Mutating a nanobody against a prefoldin subunit

The target is a prefoldin subunit from Selenastraceae: MAQPGPDKDTQTLLELRNKLEMSSSYLAMVQQQQRRNAVNTRRAQLTLDELQALPESAPMFKIVGKAYFFSPKPELVEGLSSDVQAGRDAAGELLKQHERAEKALRDVQTEITEVVKGSPAAAAAFQKALAGA

The starting nanobody, numbered sequentially rather than by an antibody scheme: EVQLQESGGGLVQAGGSLRLSCAASGSLSNPLSLGWYRQAPGKQREVVAVILLGDIITYVDSVKGRFTISRDNAKNTVYLQMNSLKPEDTAVYYCNVVRRGFGFTNEWGKGTLVTVSS

In silico complex, binder last:
Amino acid sequence: MAQPGPDKDTQTLLELRNKLEMSSSYLAMVQQQQRRNAVNTRRAQLTLDELQALPESAPMFKIVGKAYFFSPKPELVEGLSSDVQAGRDAAGELLKQHERAEKALRDVQTEITEVVKGSPAAAAAFQKALAGA
Amino acid sequence: EVQLQESGGGLVQAGGSLRLSCAASGSLSNPLSLGWYRQAPGKQREVVAVILLGDIITYVDSVKGRFTISRDNAKNTVYLQMNSLKPEDTAVYYCNVVRRGFGFTNEWGKGTLVTVSS
């Protein structure tokens, strides 16, 4: 049985594999940004809660670099409050990006399914390309 | 990172049956490719049975009608039911998964030996 050479079907499958990889990588990037934003927002909120709960007379115990040691408490509270709000706003935007990235990935997978469903040879070739990557 | 562990291999008489299992250490939800390969001594690894894009099942011609691939999502496990075994099915059988993420991740099990005696 002769092996098919590079042709239109092989190039189409390679292009679809590349589209799938790009779409998948983009979704992964958005998910990572969502996790990072959630952690940072929670950290800011917990820090704000701790600062606001301390009495005025409480001694300072943290030595963590320069910016926060020499700021008055109202400025620290304002900065943390702004960080929390920015994190909440970013979460909304990241959700929209996530939805768009998921749709793009589904669209590419549908495209691949239609190509390989109509051709058992294409399905075998695509599977080999995935396993060999 | 997912680790794959095959089990169920062994020595069996021609005409007999075996069921291979492949357990994953993590979630296998929505893999691009999930299935079984085999490698006979001195030969290249070949596909046996694969679930592609969640629902397209392919078999190599020599095992059609005799082997059945299936999965249990709750247990993160994929199975290969091998019936009417022949000596030419003798090989090390490997589980493989291809997942999406930052690029494709391709994971292989260590393999389980199946020997079919005549």

All structures here are computed, and every verdict on binding is a prediction drawn from a modelled interface, not a measurement.

The first mutant changes the binder's valine 50 to threonine and phenylalanine 104 to glutamate. Val50, in CDR2, rests against the target's Gln127, while Phe104, in CDR3, lies on its Arg17, Leu20, Glu21 and Leu130. Once these mutations are introduced, predicted binding becomes far weaker than for the starting design, which remains the parent sequence. No reliable pose emerges. A carboxylate probably sits poorly among leucines and beside the target's Glu21, though the threonine may contribute.

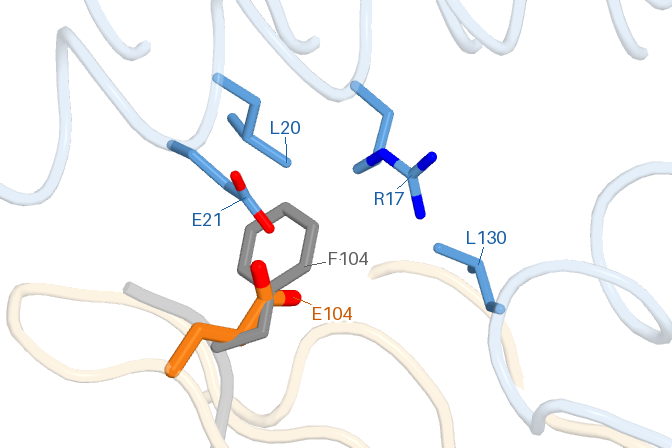
Phenylalanine 104 to glutamate beside the target's Arg17, Leu20, Glu21 and Leu130, with the old side chain gray, the new one orange and target residues blue. These views use one predicted model apiece and draw its polar contacts as dashes; some don't hold up in repeat predictions, and the text doesn't count them.

Next, phenylalanine 102 goes to valine and phenylalanine 104 to histidine. Phe102 covers the target's Ala28, Met29 and Gln32, so both mutations alter CDR3 rings that lie on a helix. The mutant is predicted to bind much worse, and its placement is uncertain. Valine is shorter and histidine more polar, so nonpolar contact is plausibly lost at both sites.

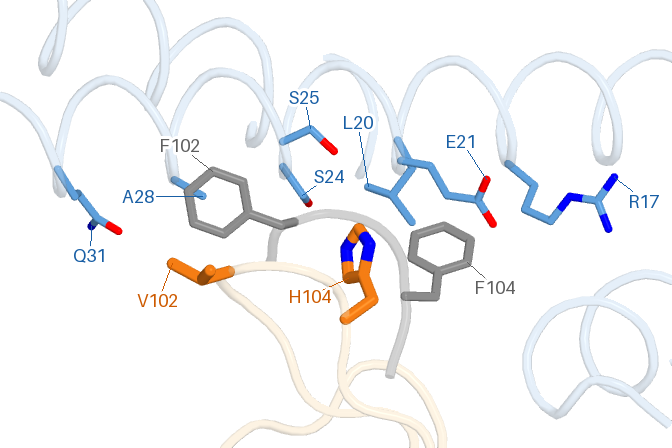
Phenylalanine 104 to histidine and phenylalanine 102 to valine, near the target's Arg17, Leu20, Glu21 and Ala28.

Another mutant combines leucine 32 to glycine, arginine 100 to aspartate, glycine 101 to aspartate and glycine 103 to arginine. Leu32, in CDR1, touches the target's Leu20 and Leu130. Arg100 lies against the target's Ser24 and Leu105 and hydrogen-bonds to Gln109. The backbone of Gly101 bonds to the target's Ser24 and Ser25, and that of Gly103 to Ser25. Against the parent sequence, computed binding is far weaker, with no dependable pose. Charged side chains may crowd a loop whose backbone runs close to the helix, and CDR1 also gives up a hydrophobic contact.

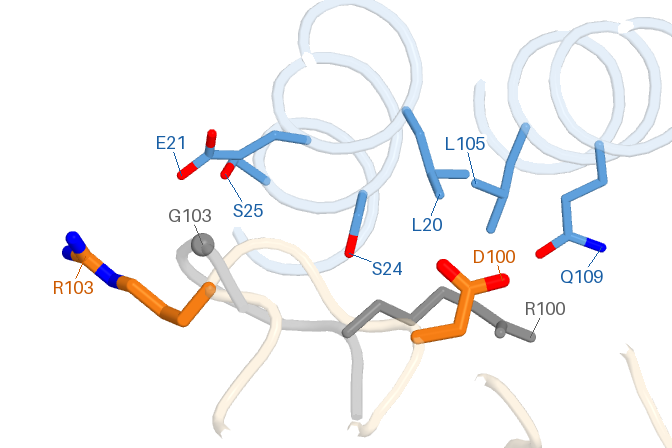
Arginine 100 to aspartate and glycine 103 to arginine, laid onto the parent's pose near the target's Ser24, Ser25, Leu105 and Gln109.

Aspartate 55 and threonine 58 then both change to isoleucine, with phenylalanine 102 to alanine and phenylalanine 104 to glycine. In CDR2, Asp55 has no consistent partner and Thr58 only grazes the target's Ala123, whereas the phenylalanines pack extensively. The predicted effect is a much looser hold, without a settled binding mode. Stripping away both rings is the likeliest cause.

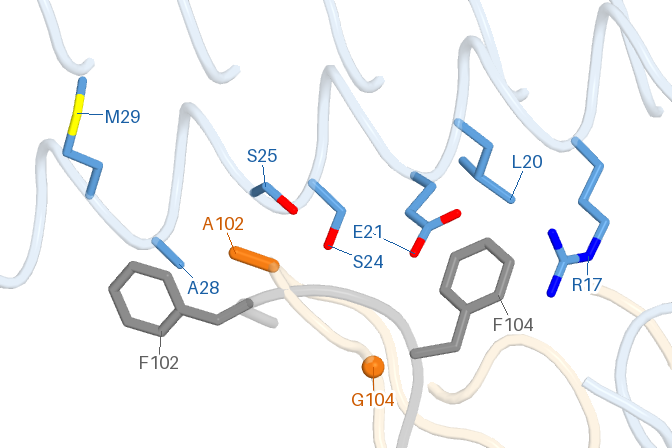
Phenylalanine 104 to glycine and phenylalanine 102 to alanine, laid onto the parent's pose by the target's Leu20, Glu21, Ala28 and Met29.

Leucine 52 to threonine comes with arginine 100 to proline, phenylalanine 102 to aspartate and glycine 103 to valine. Leu52 leans on the target's Gln127, and the others line the helix around its Ser24 to Gln32. With these in place, the nanobody becomes a far weaker binder in the model and cannot be placed with confidence. Proline and valine restrict the backbone, and aspartate puts charge on a largely nonpolar patch; any of them could unseat CDR3.

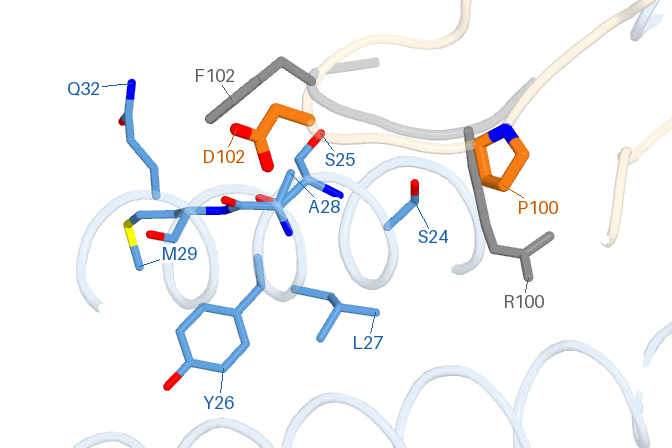
Phenylalanine 102 to aspartate and arginine 100 to proline, laid onto the parent's pose by the target's Ser24, Ser25, Ala28, Met29 and Gln32.

Isoleucine 56 to leucine is paired with glycine 101 to aspartate. Ile56 contacts the target's Thr113 and Val116, and Gly101 bonds to the target's serines. This mutant is predicted to bind worse, and its pose is unresolved. Leucine keeps the size and character of isoleucine, so suspicion falls mainly on adding a charged side chain where the backbone meets the target.

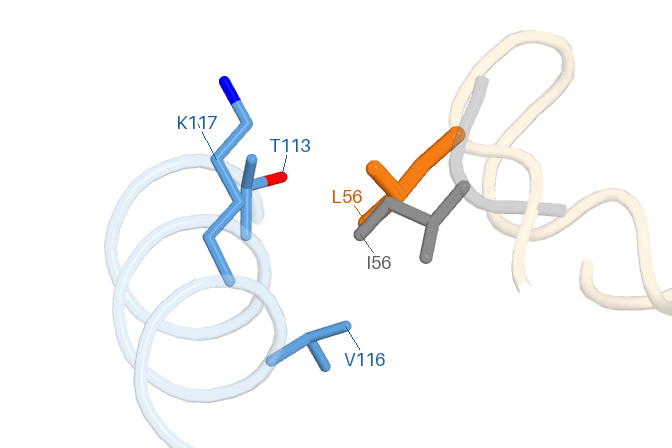
Isoleucine 56 to leucine beside the target's Thr113, Val116 and Lys117.

The following mutant takes isoleucine 56 to valine, threonine 58 to asparagine, and phenylalanines 102 and 104 to leucine. The old residues touch the target at Thr113 and Val116, faintly at Ala123, and along the helix from Arg17 to Gln32. Relative to the parent sequence, predicted binding is weaker. Val56 now meets the target's Lys117, Asn58 its Ala123, and the unchanged Leu53 its Thr113. However, Leu102 merely brushes the target's Ser25 and Ala28, Leu104 keeps only Glu21, and Gly101 loses its bond to Ser24. Shrinking both rings together seems to loosen CDR3, although neither is tested alone.

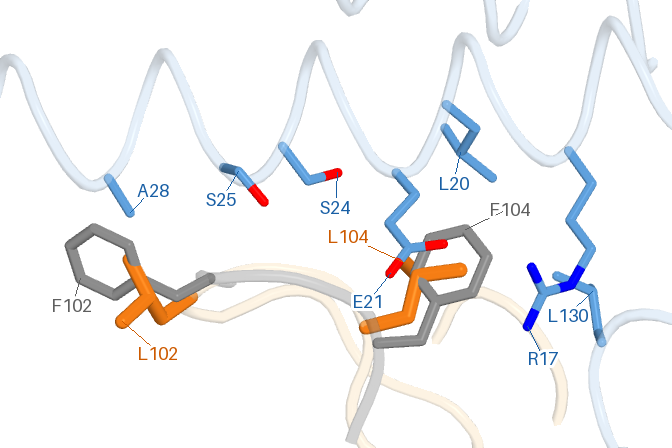
Phenylalanines 104 and 102 to leucine, near the target's Arg17, Leu20, Glu21, Ser25 and Ala28.

Leucine 32 to phenylalanine is tried with phenylalanine 102 to isoleucine. The former position touches the target's Leu20 and Leu130, the latter its Ala28, Met29 and Gln32. The modelled hold becomes much looser, and no trustworthy pose is found. Both replacements are hydrophobic, which points to shape: a ring may be too bulky at 32, and isoleucine may not cover the patch at 102.

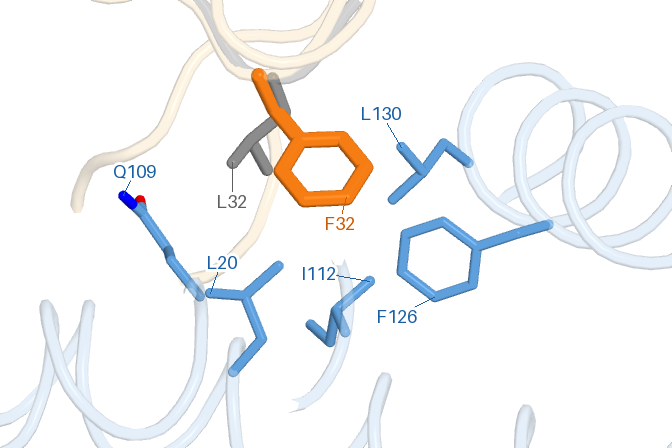
Leucine 32 to phenylalanine, laid onto the parent's pose among the target's Leu20, Ile112, Phe126 and Leu130.

Leucine 32 to phenylalanine appears again, now with phenylalanine 102 to leucine, altering the same contacts. Once both are introduced, predicted binding is far weaker and the pose uncertain. An earlier mutant with Leu102 still docked, which casts suspicion on the ring at 32, though the other mutations differ.

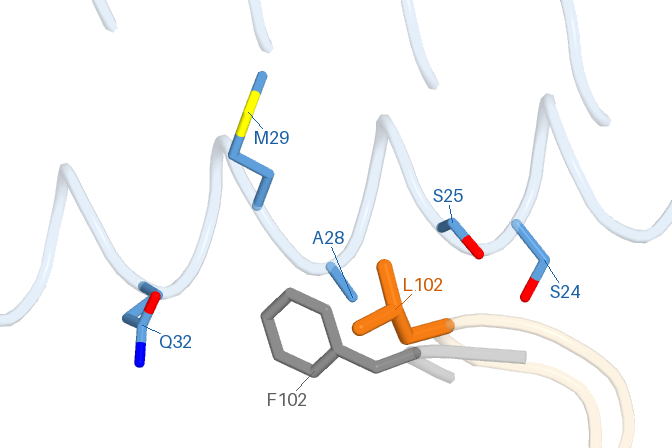
Phenylalanine 102 to leucine, laid onto the parent's pose near the target's Ala28, Met29 and Gln32.

Glycine 101 to isoleucine and phenylalanine 104 to glutamate alter the backbone contact with the target's serines and the packing around its Leu20. The mutant is expected to bind much worse, and the model offers no firm placement. Crowding at 101 and charge at 104 could each account for this.

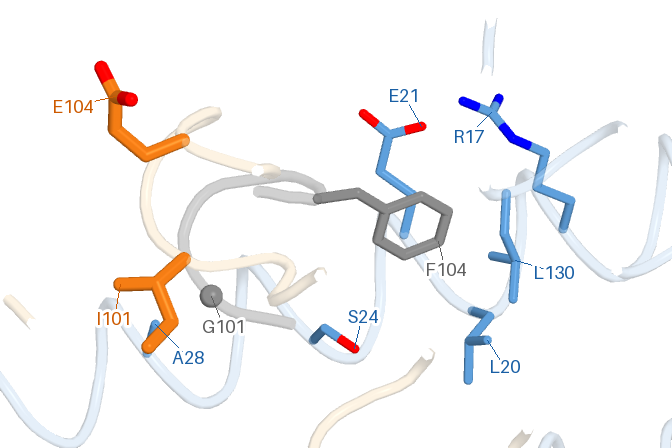
Glycine 101 to isoleucine and phenylalanine 104 to glutamate, near the target's Leu20, Glu21, Ser24 and Leu130.

Valine 50 and leucine 52 next become isoleucine, alongside glycine 101 to alanine and asparagine 106 to proline. Val50 and Leu52 both touch the target's Gln127, Gly101 its serines, and Asn106 packs against its Ala131 and bonds to that residue's backbone. Compared with the parent sequence, computed binding is far weaker, with no convincing pose. Even a methyl group may be too much at 101, but proline also removes a hydrogen-bonding side chain, and the effects cannot be separated.

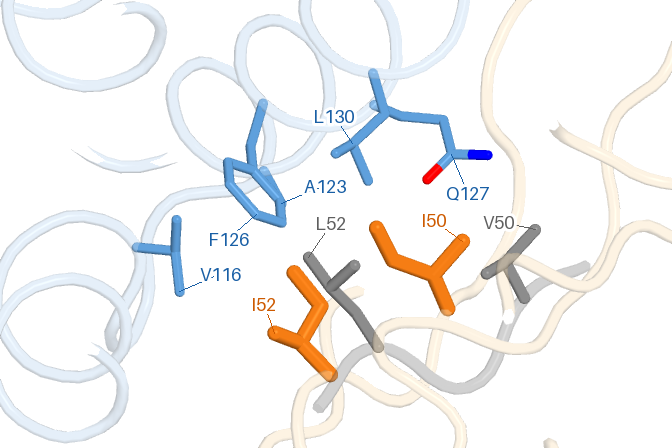
Leucine 52 and valine 50 to isoleucine, near the target's Ala123, Phe126, Gln127 and Leu130.

Leucine 32 to alanine joins glycine 101 to glutamate, phenylalanine 102 to asparagine and phenylalanine 104 to valine. These positions supply much of the contact with the target's Leu130 and its helix from Arg17 to Gln32. The predicted result is a much looser hold and no reliable pose, plausibly because hydrophobic side chains shrink while the loop gains a charge.

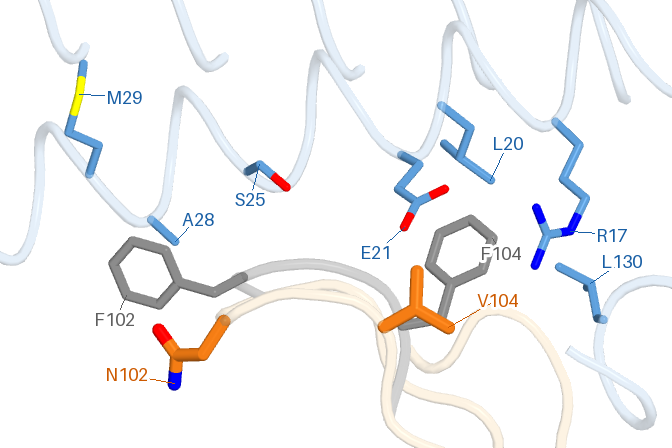
Phenylalanine 104 to valine and phenylalanine 102 to asparagine, laid onto the parent's pose by the target's Leu20, Glu21, Ala28 and Met29.

Arginine 100 to threonine is combined with phenylalanine 104 to leucine. Arg100 touches the target's Ser24 and Leu105 and bonds to Gln109; Phe104 covers its Arg17, Leu20, Glu21 and Leu130. With these mutations the nanobody becomes a tighter predicted binder, and the new parent sequence. Thr100 keeps the packing without the hydrogen bond, and Leu104 keeps all its partners except Leu130. The binder's Gly103 gains a backbone bond to the target's Ser24, Asn106 bonds to the backbone of Leu130, and Leu53 reaches Thr113. Smaller side chains may let the loop settle closer while Phe102 holds it in place, but the credit belongs to the pair.

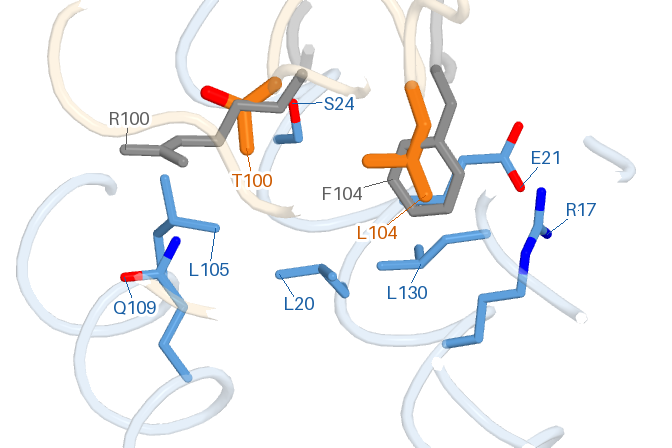
Phenylalanine 104 to leucine and arginine 100 to threonine, with the target's Arg17, Leu20, Glu21, Ser24, Leu105 and Gln109.

On this parent, threonine 58 goes to tyrosine and valine 98 to isoleucine. Thr58 skims the target's Ala123, and Val98, in CDR3, touches its Leu130. The mutant is predicted to bind worse and is set aside. Tyr58 reaches the target's Ala124 and Ile98 stays on Leu130, but the binder's Asn106 loses its bonds to the backbone of Leu130 and Ala131. Extra bulk at 98 may nudge that end of the helix away.

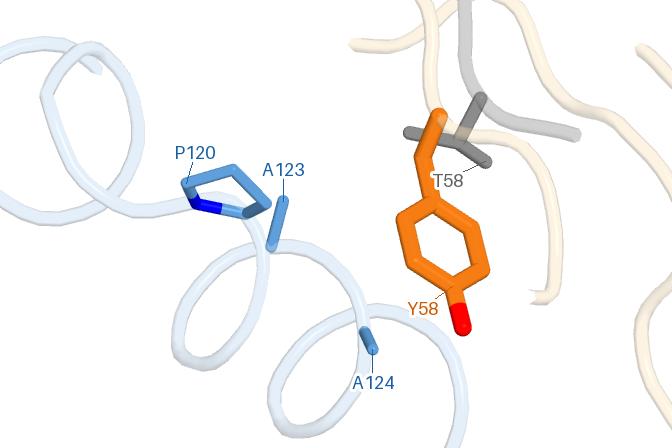
Threonine 58 to tyrosine beside the target's Pro120, Ala123 and Ala124.

Threonine 58 to tyrosine returns with leucine 32 to isoleucine, aspartate 55 to valine and isoleucine 56 to valine. In this parent, Leu32 contacts only the target's Leu20, Asp55 has no steady partner, Ile56 lightly touches Thr113, Val116 and Lys117, and Thr58 grazes Ala123. Against the parent sequence, predicted binding is stronger, and all four mutations are carried forward. Ile32 reaches the target's Leu20, Gln109 and Leu130, Val55 brushes Thr113, Val56 settles on Val116 and Lys117, and Tyr58 covers Ala123 and Ala124. The binder's Ser33 gains a bond to the target's Gln127 and Leu53 meets Gln109, while Asn106 loses its bond to Leu130. Broader nonpolar packing probably explains the gain, with no single mutation isolated.

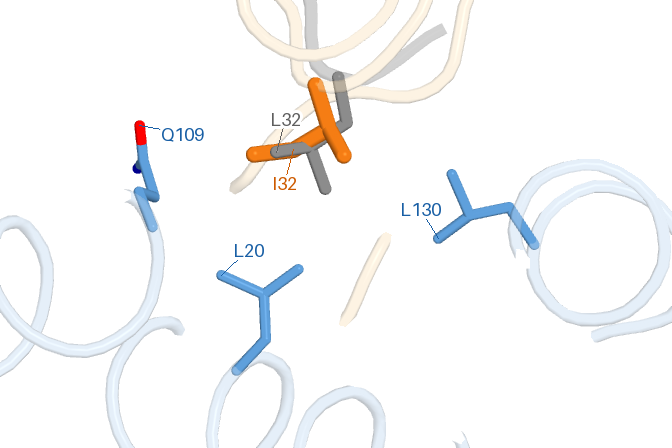
Leucine 32 to isoleucine among the target's Leu20, Gln109 and Leu130.

Isoleucine 32 to threonine is then paired with leucine 52 to valine. Ile32 sits against the target's Leu20, Gln109 and Leu130, and Leu52 now rests on its Ala123. The computed hold is far looser, the pose is no longer dependable, and the parent stands. Threonine is branched like isoleucine but brings a hydroxyl between the target's leucines, and valine may be too short at 52.

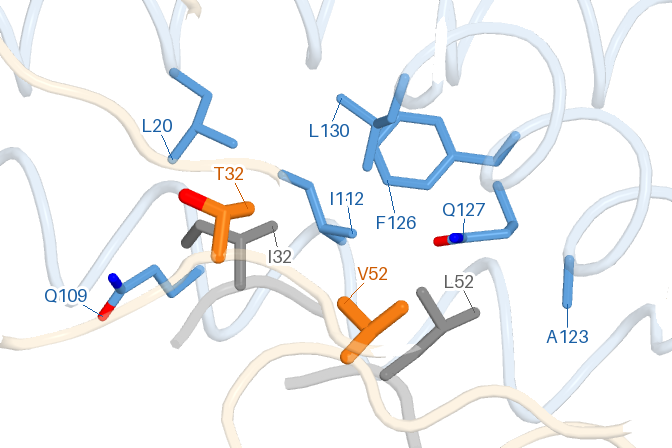
Isoleucine 32 to threonine and leucine 52 to valine, near the target's Leu20, Ala123, Phe126 and Leu130.

In CDR2, leucine 53 changes to methionine and isoleucine 57 to proline. Leu53 lies on the target's Gln109, Ile112 and Thr113; Ile57 makes no lasting contact. Once these are introduced, predicted binding is tighter, and the mutant becomes the parent sequence. Met53 keeps those partners and adds the target's Phe126, which the binder's Ile32 and Leu52 now also touch. Tyr58 gains the target's Gln127 as Ser33 and Val50 lose it, and Val98 eases off Leu130. Flexible methionine may complete a hydrophobic cluster around Phe126, while Pro57, which stays clear of the target, may stiffen the loop.

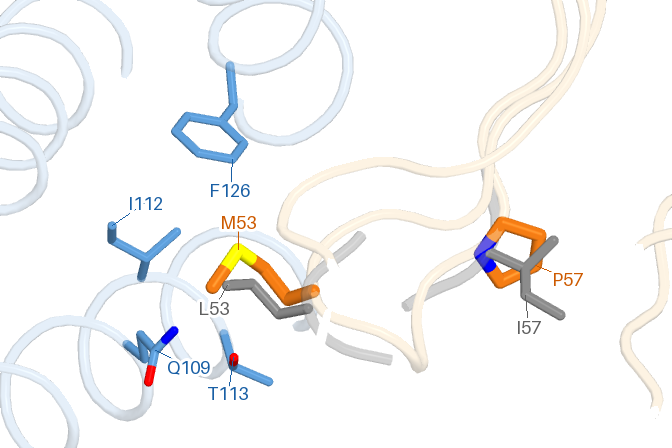
Leucine 53 to methionine and isoleucine 57 to proline, with the target's Gln109, Ile112, Thr113 and Phe126.

Isoleucine 32 to leucine is combined with valine 98 to phenylalanine. Ile32 touches the target's Leu20, Phe126 and Leu130, while Val98 only skims Leu130. The mutant is predicted to bind worse and is not kept. Leu32 misses the target's Phe126. Phe98 reaches its Leu130 and Ala133, and Thr100 its Leu20, but the binder's Phe102 slips off Met29 and Gln32. As with isoleucine at 98, added bulk may disturb contacts elsewhere in CDR3.

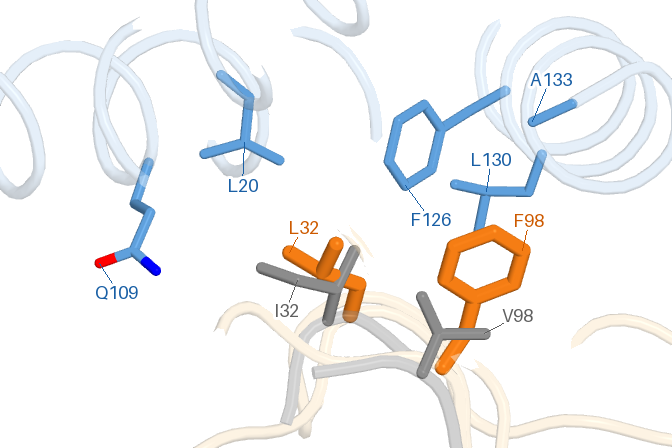
Isoleucine 32 to leucine and valine 98 to phenylalanine, near the target's Leu20, Phe126, Leu130 and Ala133.

The best design therefore carries Ile32, Met53, Val55, Val56, Pro57, Tyr58, Thr100 and Leu104. It is predicted to bind far better than the start, with moderate confidence in the modelled interface.

Its sequence is: EVQLQESGGGLVQAGGSLRLSCAASGSLSNPISLGWYRQAPGKQREVVAVILMGVVPYYVDSVKGRFTISRDNAKNTVYLQMNSLKPEDTAVYYCNVVRTGFGLTNEWGKGTLVTVSS

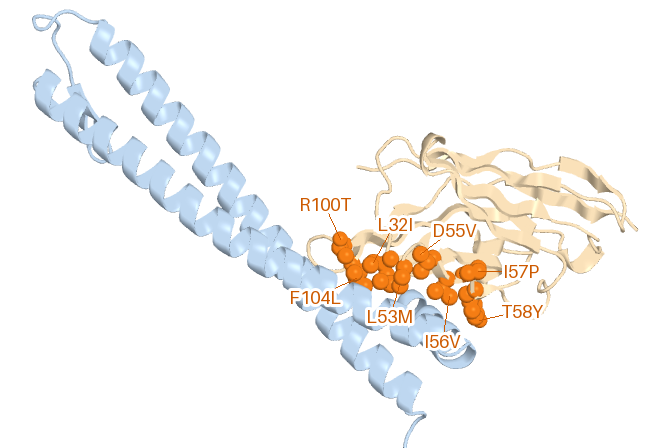
The final complex, with the target pale blue, the binder pale orange and side chains that differ from the start as orange spheres.

The predictions favor a binder that lays nonpolar side chains across this target's helices. Isoleucine at 32, leucine at 52 and methionine at 53 gather around the target's Phe126, with Ile32 also meeting Leu20 and Leu130. Valine at 56 suits the target's Val116 and Lys117, and tyrosine at 58 covers its Ala123, Ala124 and Gln127. The framework's Tyr37 hydrogen-bonds to that glutamine, and Val47 packs against it. In CDR3, the models favor a compact threonine at 100, glycines at 101 and 103 for backbone bonds to the target's Ser24 and Ser25, phenylalanine at 102 over its Ala28, Met29 and Gln32, and leucine at 104 against its Arg17, Leu20 and Glu21.

They disfavor replacing either glycine or Phe102, enlarging Val98, shortening Leu52, putting a polar or very small residue at 104, and using a tiny, polar or aromatic residue at 32. Because every mutant carries several mutations, these preferences describe combinations more securely than individual positions.